A tryptophan sat among the leucines and aromatic rings of a largely helical site on the target, a TetR family transcriptional regulator from an unclassified Lachnospiraceae bacterium. Acidic side chains bordered this greasy surface, and a 66-residue minibinder lay across it with two helices.

Target sequence: MAVSTKQSIIDCTIALAETKPLRKITVGEIVKQCGITRNTFYYHFHDIYDVLDSAIQEKIKVLELSDPADDDKVLFDIIEFTVMYKKVWKNLYKTLGQETLQKSVIGMIHNVFVKYINLHLADYRLSDIDMGIISTYYEEALFGVLVRWIRGESHGDTPEEMHAISERIRVIFTGCLDLMIENIKKNPQ

Starting binder: SGKYDDLINLTEEQKEAKLAEFFGQFLAKMSLYIEERLKNGMSERAKQLLREMGSNILYMIIVIEN

This is the structural model for those sequences.
């Protein structure tokens, strides 16, 4: 099936953006690479930033169509969305520094993580101390992995690579939270 | 390029302030998106949050690249 003219412009622009900053890309370069005219470009887009906006929105549309009943698909969607913007995350780390990024990231995910642990616990309640120990352990480990990934010190440059790594993490750490909870139940405060 | 001109001409100090602002908003929206997906799947609210995250990413890309 033939690729639409609009999609061709998007694909060409993304290909150019992989080689140089977006601000250095001209409409002239895009139309030359696509084999179209400037009039054809302007029929579809106002400027290069419109092209990028359309590319982002098309990716989001694909994610919105994902089957919500598939837990692996939800995880893959989150990973893919995150990996898609690795360069943005890298620049945020460079601009804000590790301490500011750490405080912000952990603060934002803490409530979600505590909710996840409590769902796993059902009716059993951890003390504030034990909840603090478990949540801090996981949150700092996740942040450390994130920072190493952002800095290019680990694998996972594509969604496929990150999905494979995530599967190995899931396999390796299966049952770890359950074991922690069982240890606490056997040695209550 | 008129609708993005103010983002293109920012000083480095202004870029840092904009990035910090969007970073905080992005993480808050990501947290809400994850909560919606874990609880209810992809609701219309979750879809709206995802679209807003995409718009913020474009804004940040413009700030970083210019």

Every structure and outcome here was a computer's prediction, and none was measured in a laboratory. Each variant added mutations to the running best, initially the starting binder, and was compared with it.

## E16Q and E65R

In the binder's first helix, E16 grazed target T95. At the end of the second, E65 touched target P21, hydrogen-bonded with L22 and R23, and formed a salt bridge with K87. With E16Q and E65R, predicted affinity was far lower, and no reliable pose emerged. Reversing a charge beside basic target residues was the likelier cause, though the mutations were not separated.

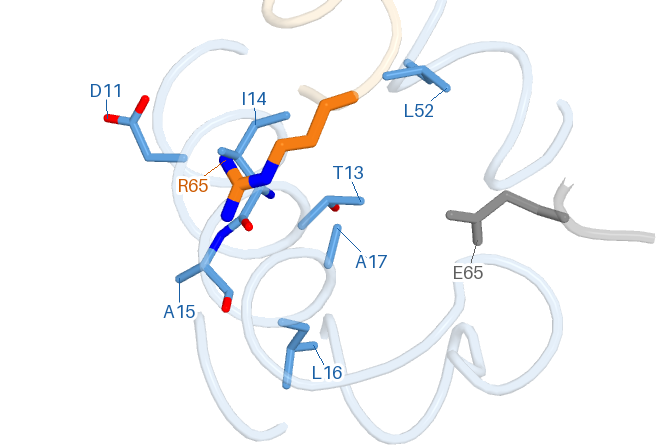
E65R, overlaid on the earlier design's pose near target I14, L16 and L52, with the old side chain gray, the new one orange and target residues blue. Throughout, dashed lines are the polar contacts of just the one model drawn; the text goes by what most predictions agree on, which may be fewer bonds.

## A20E and S55R

These mutations enlarged two small residues: A20, which brushed target L96, and S55, which brushed target Q57. Predicted affinity increased, making this the running best. E20 rested on L96, and R55 formed a salt bridge with target D53. Binder Y4 and Y33 also gained hydrogen bonds to target D50 and D77. The new charge pair plausibly helped, but either mutation could have contributed.

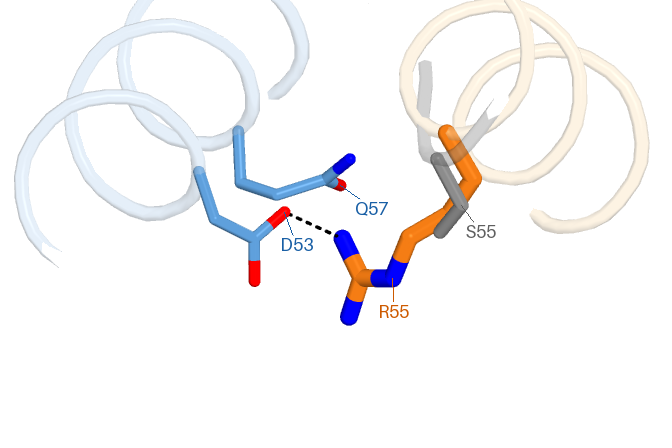
S55R beside target D53 and Q57.

## I34V and R55I

I34V shortened a first-helix side chain nestled against target V74, I78 and V112, while R55I removed the partner of target D53. The variant was a much poorer predicted binder, with no dependable pose. Serine had earlier sufficed for a pose at 55, so lost packing at 34, or a β-branched residue at 55, may have mattered beyond the missing salt bridge.

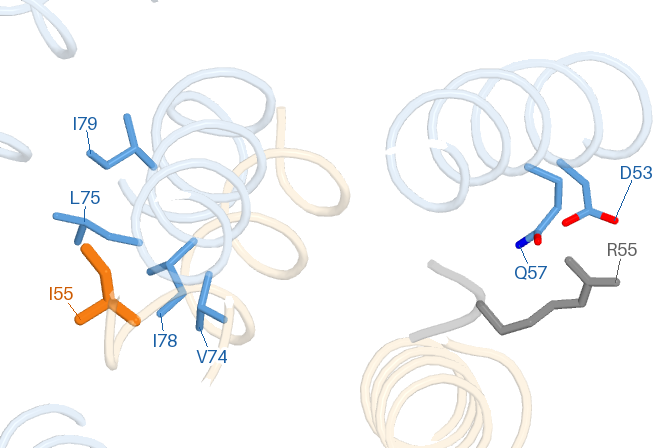
R55I, overlaid on the earlier design's pose, with target D53, Q57, V74 and I78.

## L50K and N56L

Both mutations fell in the second helix, where L50 contacted target I60, L63 and F81, and N56 had no consistent partner. The pair was predicted to improve binding and joined A20E and S55R in the running best. K50 retained only I60, L56 stayed off the target, and binder R51 lost its salt bridge with target E64. The contacts did not explain the gain, although leucine, which suits helices better than asparagine, might have steadied the fold.

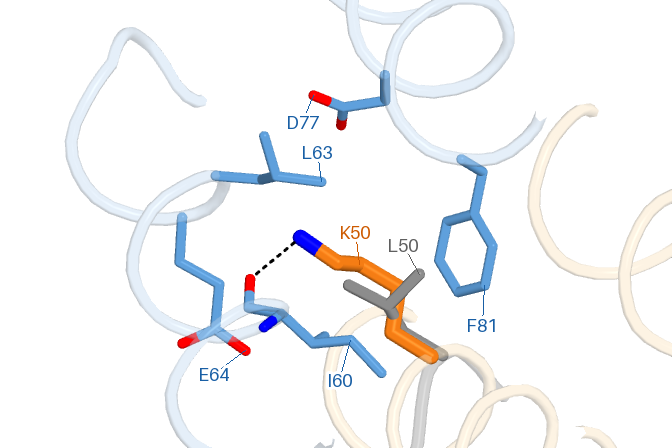
L50K among target I60, L63, E64 and F81.

## F26L and K50Q

F26L replaced a ring lying against target F81 and the tryptophan, W89. K50Q neutralized the lysine beside target I60. Predicted affinity was essentially unchanged, and the running best stood. L26 kept F81 but lost W89, while Q50 reached L63 and hydrogen-bonded to the I60 backbone. Either both changes were tolerated or they offset each other.

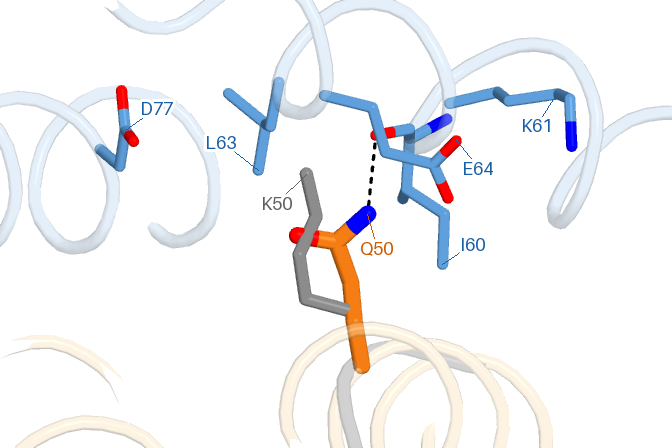
K50Q near target I60, L63 and E64.

## E20Q and R51K

E20 lay against target L96 and T100, and R51 touched target Q57 and made a backbone hydrogen bond with it. E20Q with R51K left predicted affinity about level, so neither was kept. Q20 held L96, and K51 preserved both interactions with Q57. The negative charge at 20 appeared dispensable.

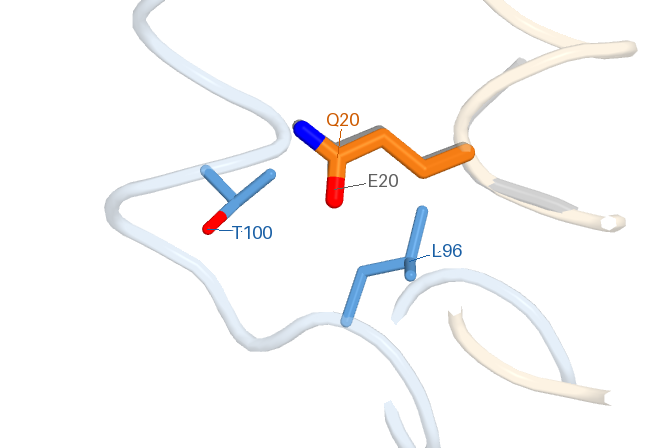
E20Q beside target L96 and T100.

## L38Y and L58K

Two leucines changed: L38, touching target D71, and L58, seated against target L52, D53 and I56. Predicted affinity decreased sharply. Y38 met target V74 and Y116, while K58 formed a salt bridge with D53 but lost I56. A charge probably suited this partly hydrophobic spot poorly, though the bulkier tyrosine could have shared the blame.

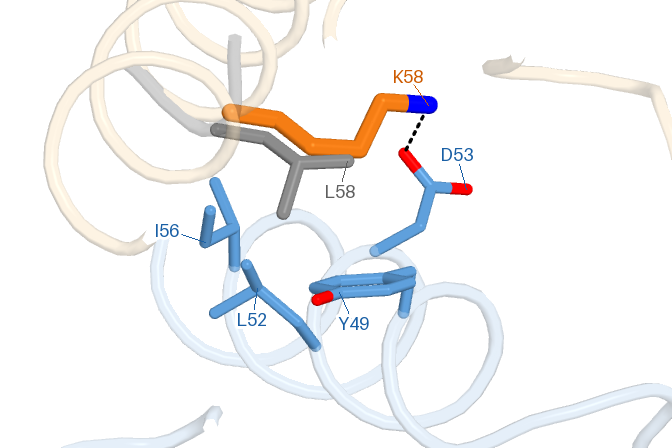
L58K with target Y49, L52, D53 and I56.

## Y4D and R37K

Y4, in the binder's opening loop, touched target D47 and Y49 and hydrogen-bonded to D50. R37 leaned on target V74 and paired with D77. Mutating both was predicted to impair binding greatly. D4 lost the hydrogen bond and brought its negative charge near D47, while K37 kept the salt bridge but lost V74. Repulsion from the acidic patch was a likely contributor.

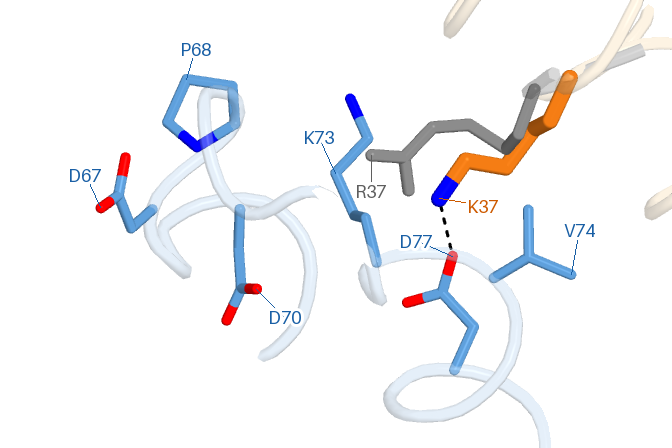
R37K near target K73, V74 and D77.

## I34L and G54P

I34L reshaped the side chain facing target V74, I78 and V112. G54P altered a second-helix glycine that skimmed target I56, Q57, I60 and F81. The result was a far poorer predicted binder. L34 lost V74, and P54 pressed against I56, I60 and F81. Proline lacks the amide hydrogen that a helix needs, so distortion may have outweighed the added contact.

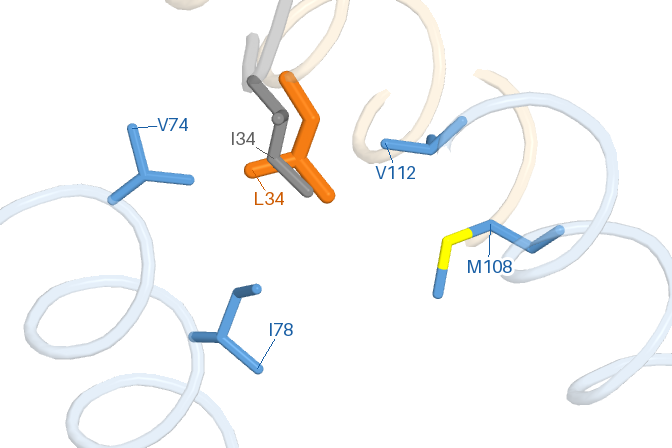
I34L among target V74, I78, M108 and V112.

## R51F and L58K

R51F put a ring in place of the arginine beside target Q57, and L58K again replaced the leucine against target L52, D53 and I56. Predicted affinity was much lower. F51 touched Q57 without the backbone hydrogen bond, and K58 kept the leucine's neighbours while pairing with D53. A second loss with a different companion strengthened the suspicion that lysine was costly here.

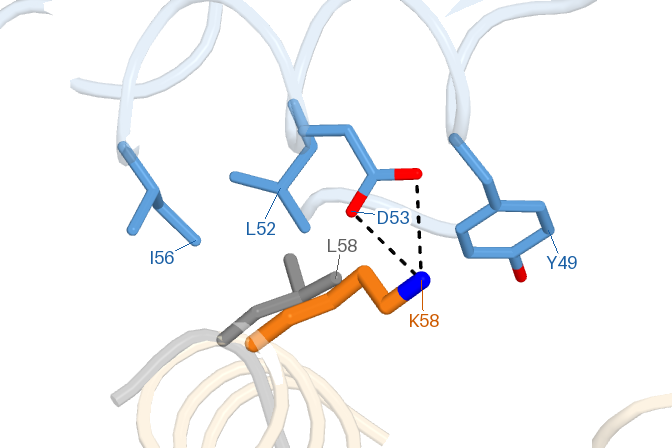
L58K facing target L52, D53 and I56.

## E20N and G54M

E20N shortened the residue on target L96 and T100, and G54M added a long side chain where glycine had skimmed the surface around target I56 and F81. Predicted affinity decreased steeply. N20 kept L96, and M54 contacted I56, I60, F81 and Y85. Since Q20 had seemed tolerable, crowding at 54 was the likelier cause: any side chain there might wedge the helix away.

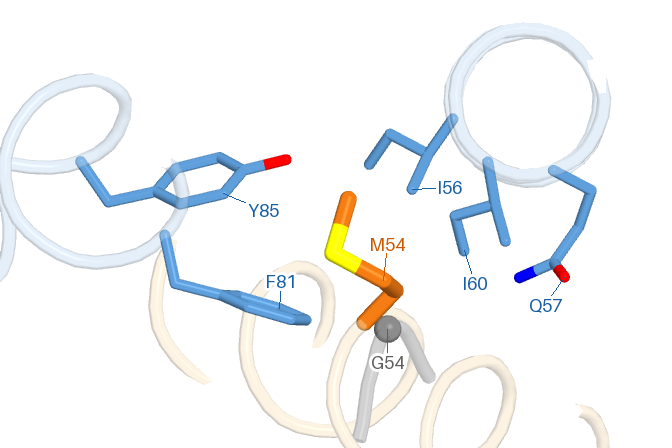
G54M among target I56, I60, F81 and Y85.

## Y4F and L58Y

Y4F removed the hydroxyl from the residue that touched target D47 and Y49 and bonded to D50. L58Y enlarged the leucine against target L52, D53 and I56. This variant was a poorer predicted binder. F4 lost the hydrogen bond and moved onto the leucine's former partners, while Y58 kept I56, reached target K59 and hydrogen-bonded to Y85. The rearrangement suggested that tyrosine fitted the leucine's space badly.

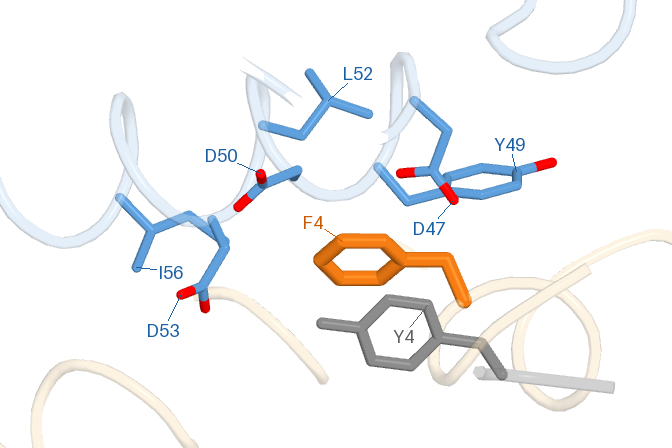
Y4F near target D47, Y49, D50 and L52.

## M42L and R51Q

M42, in the loop between the helices, only brushed target E64 and D77, and R51 lay against target Q57. M42L with R51Q made little difference to predicted affinity and was not carried forward. L42 settled on E64, and Q51 preserved the Q57 interactions, suggesting that position 51 needed no charge.

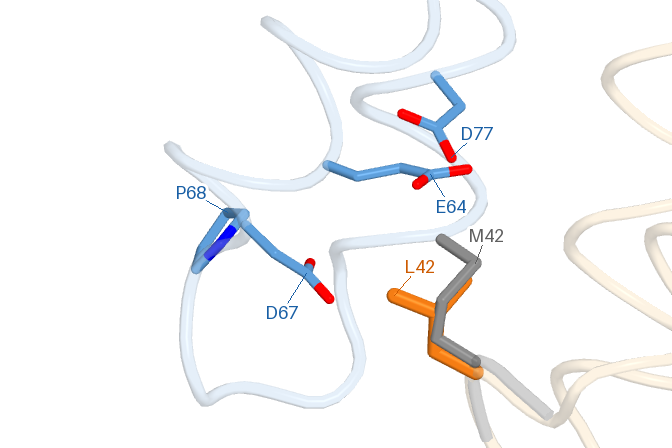
M42L near target E64, D67 and D77.

## K3R and L58K

K3R changed a loop residue that grazed target H46 and D50, while L58K revisited the leucine against target L52, D53 and I56. The pair was predicted to impair binding severely. R3 gained salt bridges with D47 and D50, and K58 with D53. Lysine at 58 had now accompanied large losses with three different companions, so its salt bridge probably could not repay the cost of partly burying a charge.

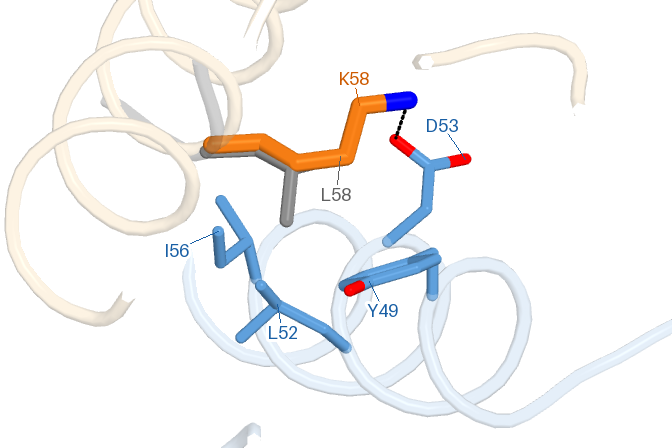
L58K alongside target Y49, L52, D53 and I56.

## L27A and K50H

L27A trimmed a first-helix residue resting on target S104, V105 and M108, and K50H replaced the lysine on target I60. Predicted affinity was far lower. A27 reached only M108, whereas H50 touched I60 and L63. Position 50 had accommodated several side chains, making a hollow left at 27 the more plausible cause.

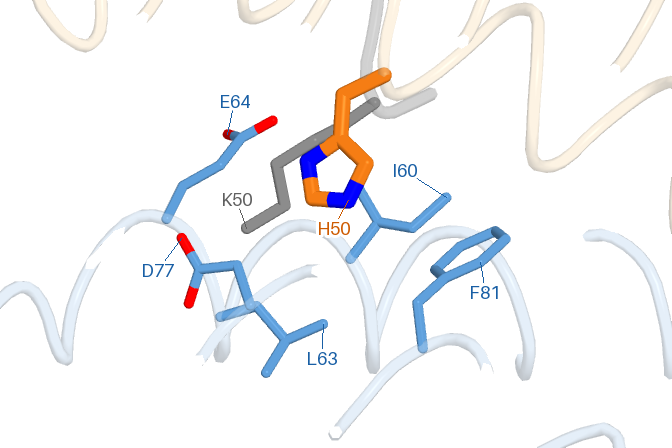
K50H near target I60, L63 and E64.

## F26M and G41M

Methionine replaced both F26, against target F81 and W89, and G41, a loop residue with no lasting target contact. Predicted affinity decreased heavily, and no trustworthy pose was found. Leucine had seemed acceptable at 26, so the turn may have depended on glycine's backbone freedom, though a poor fit of M26 remained possible.

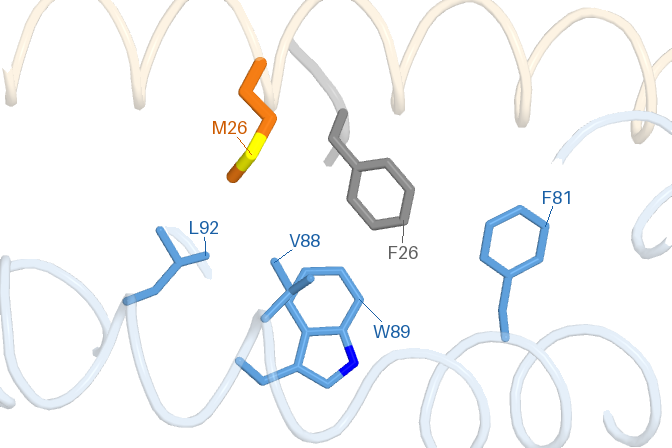
F26M, overlaid on the earlier design's pose, with target F81, V88, W89 and L92.

## F23V and K39F

F23 spanned target W89, L92, L101, S104 and V105, and K39 lay along target L119. F23V with K39F gave a poorer predicted binder. V23 retained only W89 and L92, while F39 still touched L119. Valine was probably too small to fill this broad hydrophobic hollow.

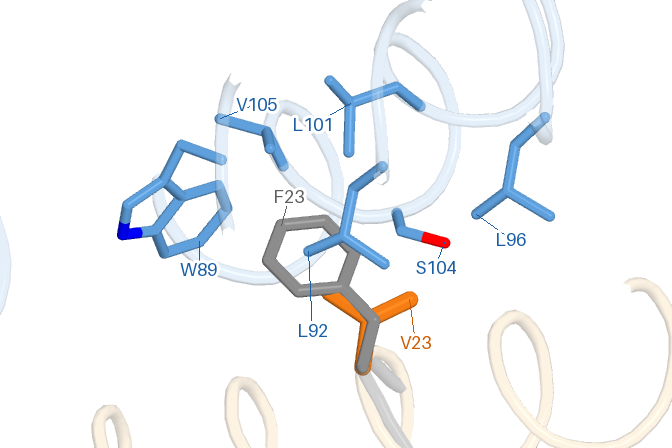
F23V among target W89, L92, L101 and V105.

## S31R and I64S

S31 lightly touched target M108, N111, V112 and K115, while I64 rested on target V88 and N91. With S31R and I64S, predicted affinity was much lower. R31 pressed into its neighbours, bringing a positive charge near K115, and S64 hydrogen-bonded to N91 but lost V88. Repulsion and lost hydrophobic contact could each have contributed.

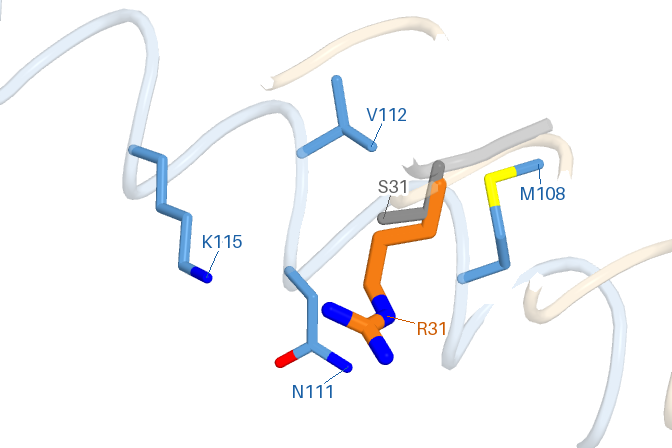
S31R near target M108, N111, V112 and K115.

## What the predictions favored

The best design carried A20E, L50K, S55R and N56L. Its modelled interface was confident, and its predicted affinity was far higher than the starting binder's.

Final binder: SGKYDDLINLTEEQKEAKLEEFFGQFLAKMSLYIEERLKNGMSERAKQLKREMGRLILYMIIVIEN

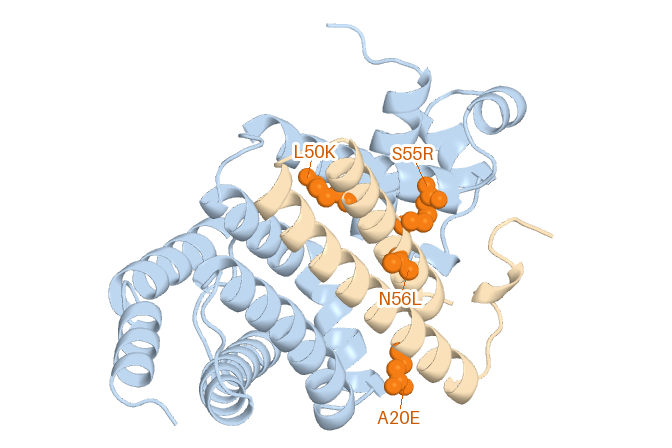
The final complex, with the target pale blue, the binder pale orange and side chains that differ from the start as orange spheres.

Because mutations came in pairs, these preferences remained inferences. The predictions favored hydrophobic side chains at the centre: a large ring at binder 23 by target W89, phenylalanine or perhaps leucine at 26 by F81, leucine at 27 by V105 and M108, isoleucine at 34 by I78 and V112, leucine at 58 by L52 and I56, and isoleucine at 64 by V88.

Around that centre, they favored complementary polar groups: binder Y4 with target D50, Y33 and R37 with D77, R55 with D53, E35 with K115, and E65 with R23. Binder positions 20, 42, 50 and 51 accepted some substitutions.

The predictions argued against shrinking the central side chains, replacing binder G41 or G54, putting lysine or tyrosine at 58, and placing like charges near target D47, R23 or K115. New salt bridges did not rescue variants that disturbed the hydrophobic fit.